A tryptophan sits in a loop of PA1536, a UPF0167 protein from Pseudomonas aeruginosa, offering its broad ring to a would-be partner. That protein was the target for a helical minibinder of 94 residues. Every structure and outcome here was predicted in silico from a model of the interface, and none was measured.

The target: MNPPLPHFRYHPEPLASGSIEASATTCQCCGKARGYVYTGSPYSRHELPPGSLCPWCIADGSAAARYEASFSDDYPLLDAGVAADIVTEVCERTPGYTSWQQERWLVCCEDACAFRGDAGREEIGQLGAEGLAQRFADFAWPAITWQRLVDAYTPGGNPAIYRFDCLHCGQAHYDLDFT

The starting binder: DEELFEKLEEYHELKYAKIRDAIELMLNAQSPGDLEELNKNAGVIDGILERMEKVLDKMLRDHPDDPKLQRHRENLERNKRHHKETKEELRKRM

Backbone model:
Amino acid sequence: MNPPLPHFRYHPEPLASGSIEASATTCQCCGKARGYVYTGSPYSRHELPPGSLCPWCIADGSAAARYEASFSDDYPLLDAGVAADIVTEVCERTPGYTSWQQERWLVCCEDACAFRGDAGREEIGQLGAEGLAQRFADFAWPAITWQRLVDAYTPGGNPAIYRFDCLHCGQAHYDLDFT
Amino acid sequence: DEELFEKLEEYHELKYAKIRDAIELMLNAQSPGDLEELNKNAGVIDGILERMEKVLDKMLRDHPDDPKLQRHRENLERNKRHHKETKEELRKRM
């Protein structure tokens, strides 16, 4: 009987996001087969192919310690000035996610946000061109370009839109990614 | 070398801006002239990727086991693969 998955404060639904999947594979770190594996590869000088680590060894920090591994880029968190223990939890004890460009973990209220996966098609449709233009004002795209993005958007596709939720104020934040 | 890291970051910012331009062009493309502009933009991205690769190769010759440099190499190879796929899709539309 498989133990329950660990809780990840900054990645609370890792099965839904696809970062954790059911597998009988033995974890390279602990030598146990507890029914789930991490689908990515962390940043490490050691070879850690997809599916080689279990979420329990991520959650307790043993995989990061043993392999000097990081599951996410720490720069966006360091640049935002988040406390060192938050950076460590996201990068060393939280599963990463697959992205086209280098991943960028979002910050709000002086804390890392909780990653929710690809934004849903319906929620992007509800935001609409105006909602996206507001959130990505630095792009300076005209409204018609945003509407064309809304019309073409498919979760998991290109462009990708990732959803993060602030754990304090509850606001949804989005990151736009592309190949 | 700190100077080389700064150069990689500058190239990354240029690449990101050019990919953003390409997405805008792709969403708005209606004519053969628009597709030619996308193709020119893809060539600019090719040049940026080549420059990043040269800088990174130099740094890796001096520090082959540096985990930060290995991360940059893995990201660059992923970016090159996806850019190649984008260019192939563009050729199919032209």

At the outset, R20, I23, E24 and L27 on the binder's first helix surrounded that tryptophan, W141, while Y16, I19 and I23 lay against target F178. The third helix met target Y43 and the loop from W100 to Q102. Each step made substitutions in the best binder so far, called the reference.

Step 1, H12→Y + M26→H in the first helix, was predicted to bind far more weakly. Neither original residue had held a steady contact with the target, and the variant could not be placed reliably, so contacts offered no explanation.

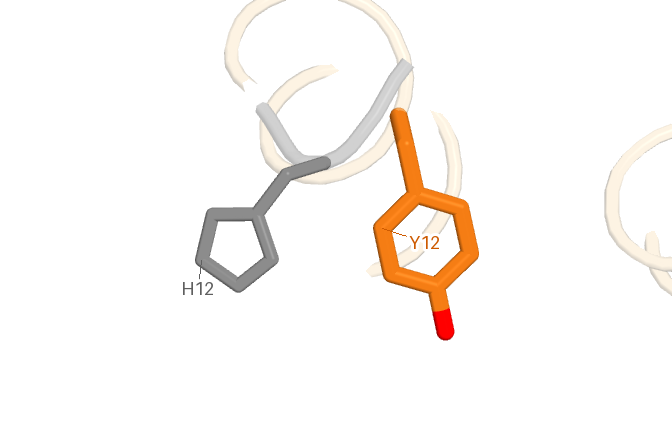
H12→Y, with the old binder overlaid on the new pose, the old side chain gray and the new orange; target residues, blue in close-ups, are too distant to appear. Each close-up shows one of several predicted models, with close polar atoms joined by dashes; the description keeps to bonds found in a majority of the models.

Step 2 combined L8→Q + H12→Y + K15→R in the first helix with K92→A in the third, and predicted binding was far worse. Of the four original residues, only K15 had even brushed the target, at Q101. The new pose was too uncertain to interpret.

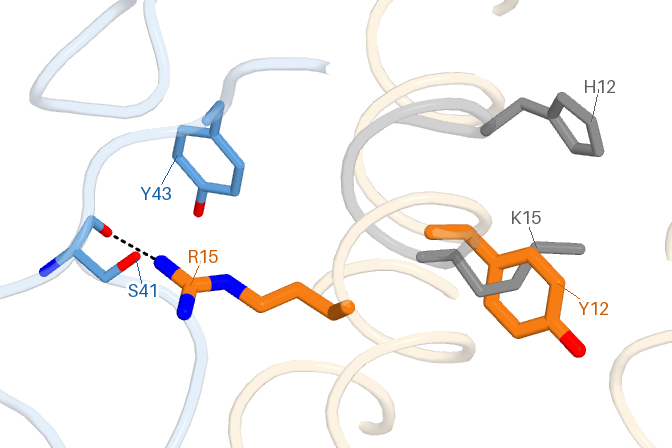
K15→R + H12→Y with target S41 and Y43, the old binder overlaid on the new pose.

In step 3, L8→Q + H12→Y + K15→R + E24→K was also predicted to bind far worse. It reversed the charge of binder E24, which had rested on target W141, but without a dependable pose no single cause emerged.

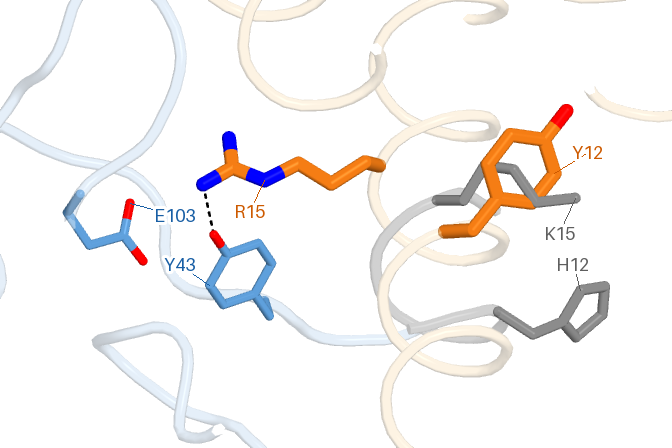
K15→R + H12→Y with target Y43 and E103, the old binder overlaid on the new pose.

Step 4, F5→M, left predicted binding about the same. Near the start of the first helix, neither the ring nor the flexible methionine touched the target consistently.

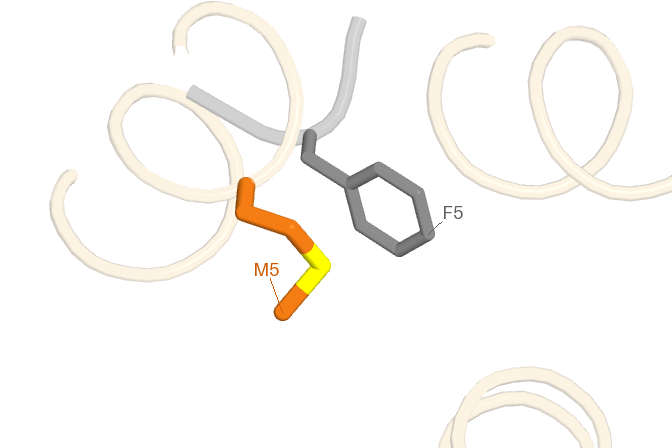
F5→M, with no target residue near enough to draw.

Step 5, Y16→F + H82→Q, was predicted to bind worse. Lacking the hydroxyl, binder F16 kept target F178 and added Q101 and R104, while Q82 on the third helix kept target W100 and added T179. However, binder I23 and L27 both lost their hold on the target's W141, which may have outweighed those gains. The starting design remained the reference.

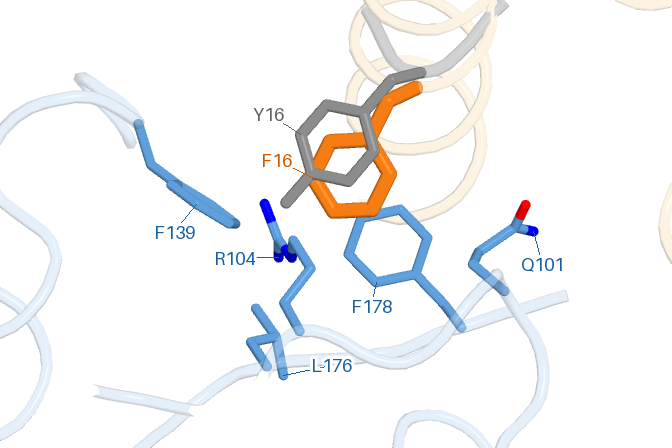
Y16→F among target Q101, R104, F139, L176 and F178.

Step 6, H12→Y + K18→F + M26→H + H72→K, was predicted to bind far more tightly and became the reference. The pose shifted, and K72 on the third helix hydrogen-bonded to target Q102, where the shorter histidine had made no lasting contact. Binder N75 lost its own bond to that glutamine. Binder Y12 only grazed target Q101, and F18 and H26 had no steady partners.

Two of these substitutions had fared badly in step 1, so the difference lay in K18→F, H72→K or both. Lysine's reach to a polar partner was a plausible contributor.

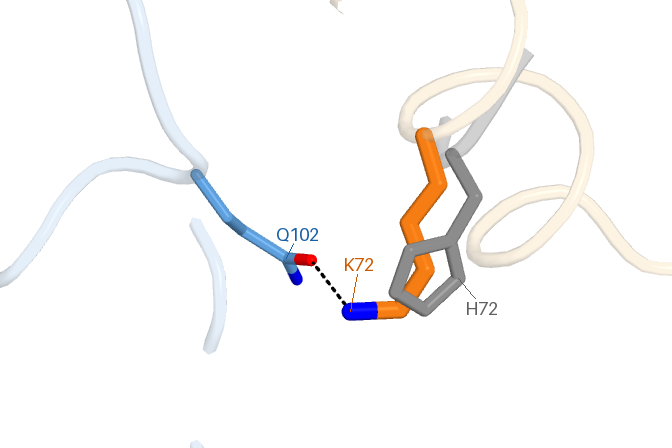
H72→K and target Q102, the old binder overlaid on the new pose.

Step 7 tried K15→T + L27→W, with little change in predicted binding. The larger W27 retained leucine's contacts with target W141, R148 and L149 and added T145 and P159, but the short T15 lost lysine's hydrogen bond to the backbone of target T179. Gain and loss may have cancelled, and neither substitution was kept.

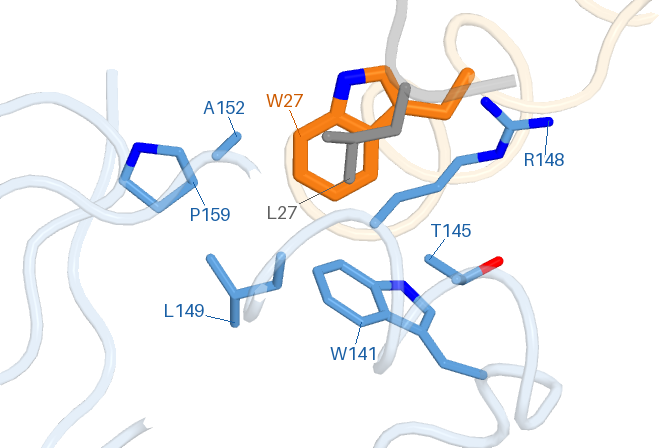
L27→W among target W141, T145, R148, L149, A152 and P159.

With H26→M, step 8 was predicted to bind better and became the reference. The restored methionine lay against target F178, where histidine had found no steady partner, and its nonpolar chain plausibly suited that ring. The pose also shifted, bringing binder F5 onto target Y75, L78 and D79, so the benefit may not have been purely local.

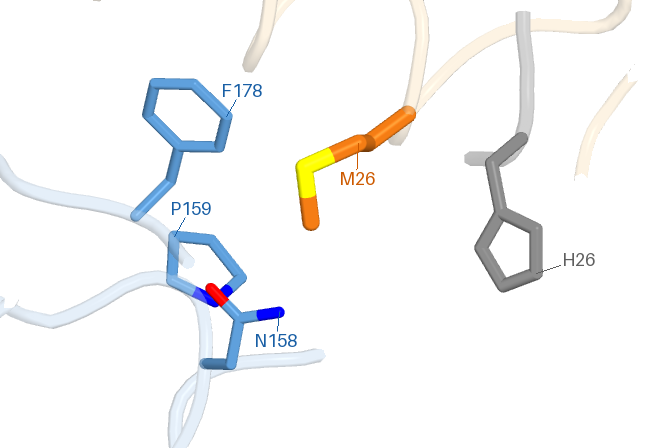
H26→M with target N158, P159 and F178.

Step 9, E9→W + K15→L + N75→Q + H82→L, was predicted to bind far more weakly. In the reference, binder E9 had leaned on target Y75. Binder K15 had hydrogen-bonded to target Q101, binder N75 to target Y43 and Q102, and binder H82 to the backbone of target W100. The variant took a different pose, in which the replacements made glancing contacts at most. Leucine side chains cannot form hydrogen bonds, which may explain part of the loss.

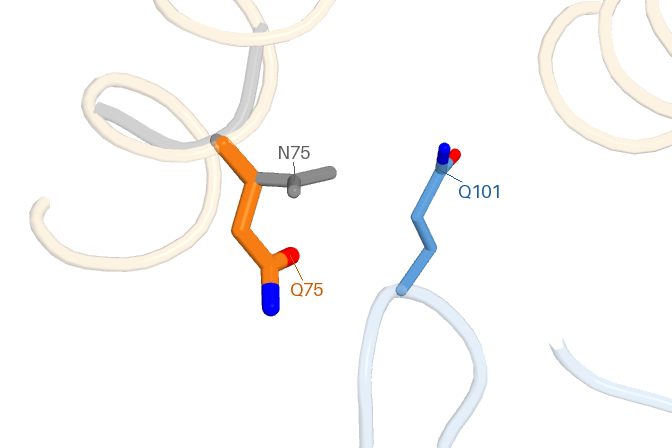
N75→Q and target Q101, the old binder overlaid on the new pose.

Step 10, E9→K + F18→Y + E24→K + K40→E, was predicted to bind about as well as the reference, which stayed in place. Binder K9 formed a salt bridge with target D79, and Y18 added a hydrogen bond to the backbone of target T179. K24 rested on target W141 as glutamate had, suggesting that this contact tolerated either charge. E40, on the second helix, stayed out of the interface.

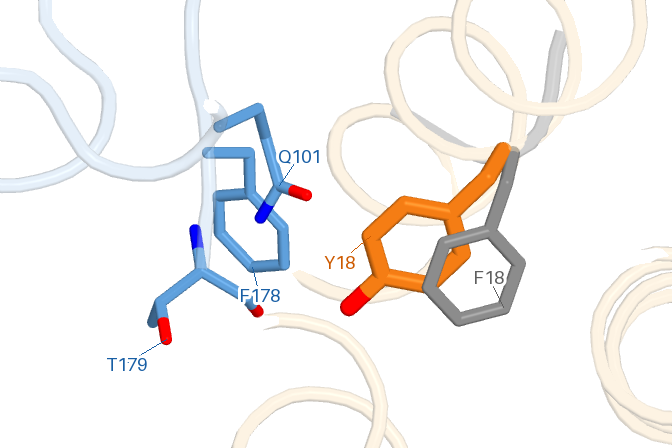
F18→Y with target Q101, F178 and T179.

Step 11 made E9→K alone, and predicted binding again held level. The salt bridge to target D79 reappeared, but exposed charge pairs often gain little over their interactions with water, which may have applied here. The binder kept E9.

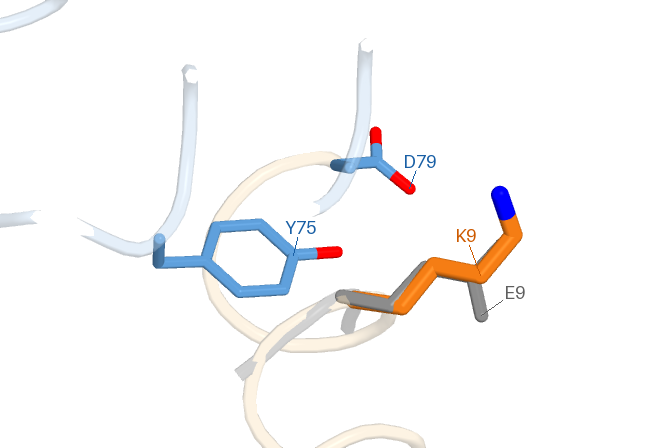
E9→K with target Y75 and D79.

In step 12, I23→Y + H82→M was predicted to bind worse. Binder I23 had nestled among target W141, P159, L176 and F178. Tyrosine added hydrogen bonds to target D177 and the F178 backbone but lost P159. M82 touched target Q101 and Q102, giving up histidine's bond to the W100 backbone, and distant binder F5 came off its patch. Extra bulk at 23 or lost polarity at 82 could have been responsible.

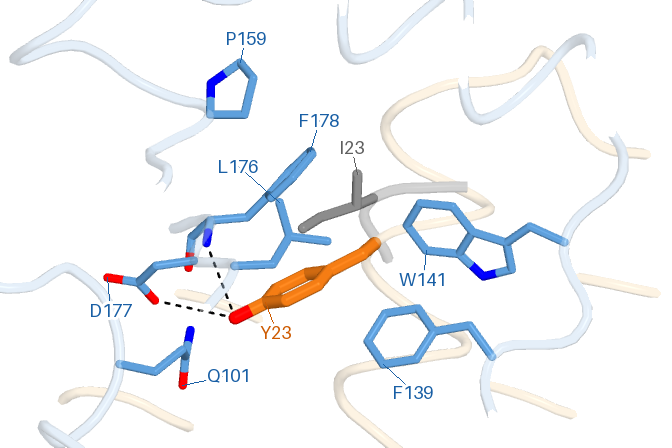
I23→Y among target W141, P159, L176, D177 and F178.

Step 13, L8→Q, made no appreciable difference to predicted binding and was not kept. Both side chains lay against target Y75, so this first-helix contact apparently did not require a wholly nonpolar residue.

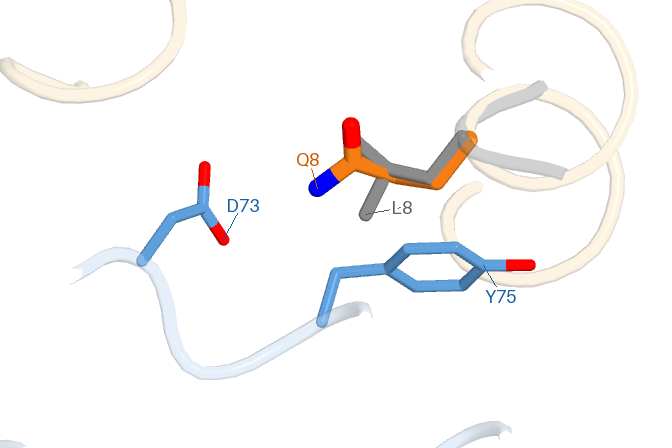
L8→Q with target D73 and Y75.

Step 14, Y16→Q, was predicted to bind about equally well. Tyrosine had touched target R104, D138 and F139, with a hydrogen bond to D138, whereas glutamine met Q101 and F178 in a shifted pose. Binder F5 lost its contacts while K15 gained a bond to the backbone of target T179, perhaps an even trade. The reference stood.

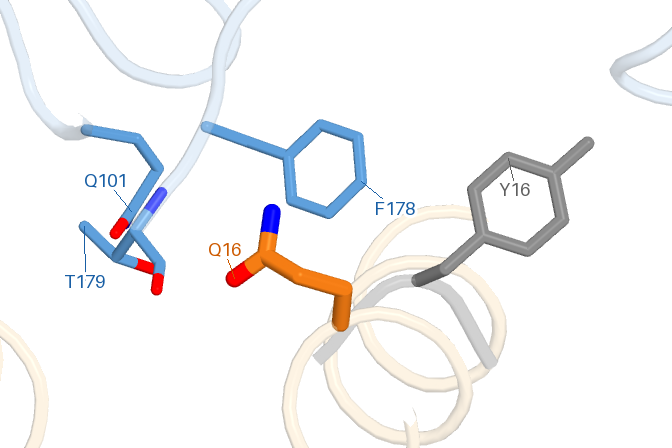
Y16→Q with target Q101, F178 and T179, the old binder overlaid on the new pose.

Step 15, K15→R + M26→H, was predicted to bind slightly more tightly and became the reference. Lysine had bonded to target Q101. Arginine, with more hydrogen-bond donors, reached the backbones of both Q101 and Q102, despite lying near the target's positively charged R104. Binder H26 kept methionine's contact with target F178 and added P159. This design differed from that of step 6 only by K15→R, which pointed to arginine as the useful change in this setting.

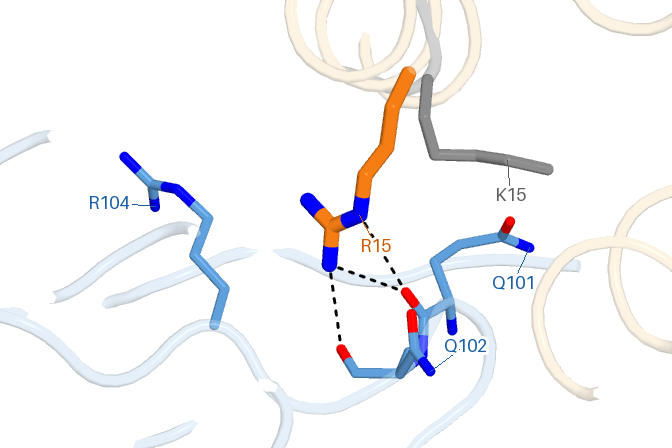
K15→R with target Q101, Q102 and R104.

For step 16, D65→Y + N75→T, predicted binding was far weaker. Binder D65, in a loop, had only skimmed target R45, and tyrosine found no stable partner. On the third helix, T75 touched target Y43 and Q102 but lacked asparagine's bond to the W100 backbone, and the pose shifted. The shorter, branched threonine was a plausible cause, though it was not tested alone.

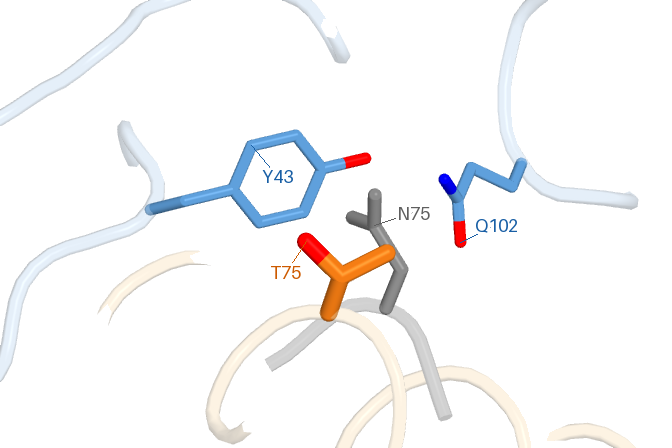
N75→T with target Y43 and Q102, the old binder overlaid on the new pose.

Step 17, Y12→I + R20→S + I23→Y + S31→Y, was predicted to bind far worse. Binder I12 lost tyrosine's hydrogen bond to target D73 and its contact with P76. The small S20 no longer lay against target W141, though its backbone bond survived, and Y23 again lost target P159. Loop residue Y31 settled on target R148, while binder R15 let go of target Q101 and R104. The effects could not be separated.

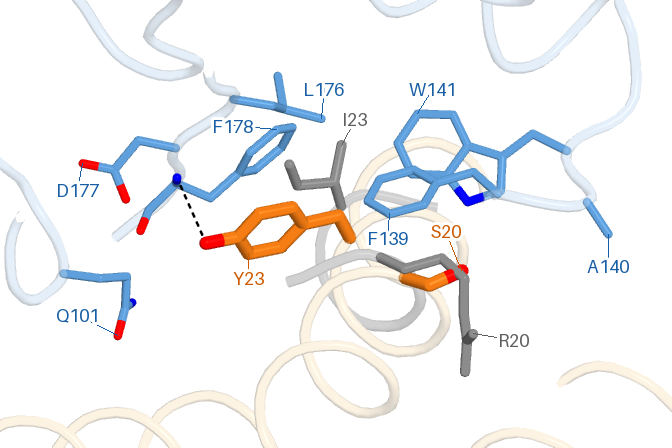
I23→Y + R20→S among target Q101, F139, W141, L176, D177 and F178.

The best design was that of step 15. It carried H12→Y + K15→R + K18→F + M26→H + H72→K and was predicted to bind far more tightly than the start, with a confidently modelled interface.

Its sequence: DEELFEKLEEYYELRYAFIRDAIELHLNAQSPGDLEELNKNAGVIDGILERMEKVLDKMLRDHPDDPKLQRKRENLERNKRHHKETKEELRKRM

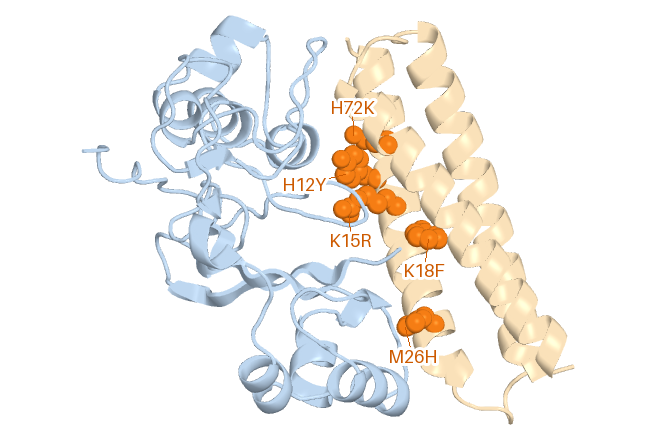
The whole final complex, with the target pale blue, the binder pale orange and side chains that differ from the start as orange spheres.

Against this target, the predictions favored a first helix that covered the nonpolar surface around target W141, P159 and F178, using aliphatic I23 and L27 flanked by long R20 and either histidine or methionine at 26. The binder's aromatic F5 and Y12 covered a second patch around target Y75. The target's W100 to Q102 loop was best met by hydrogen-bond donors, namely binder R15, K72, N75, R78 and N79. Nearby, binder H82 bonded to the backbone of target T179, and binder K68 and K72 paired with the target's acidic D74 and D73.

Binder positions 8, 9 and 16 each tolerated a substitution, and extra contacts alone did not ensure tighter predicted binding. The predictions disfavored designs that put a bulky tyrosine at binder position 23 or replaced N75 or H82, although those changes always came with others. They favored compact nonpolar packing beside the target's tryptophan W141, together with polar side chains able to reach the backbone of its loops.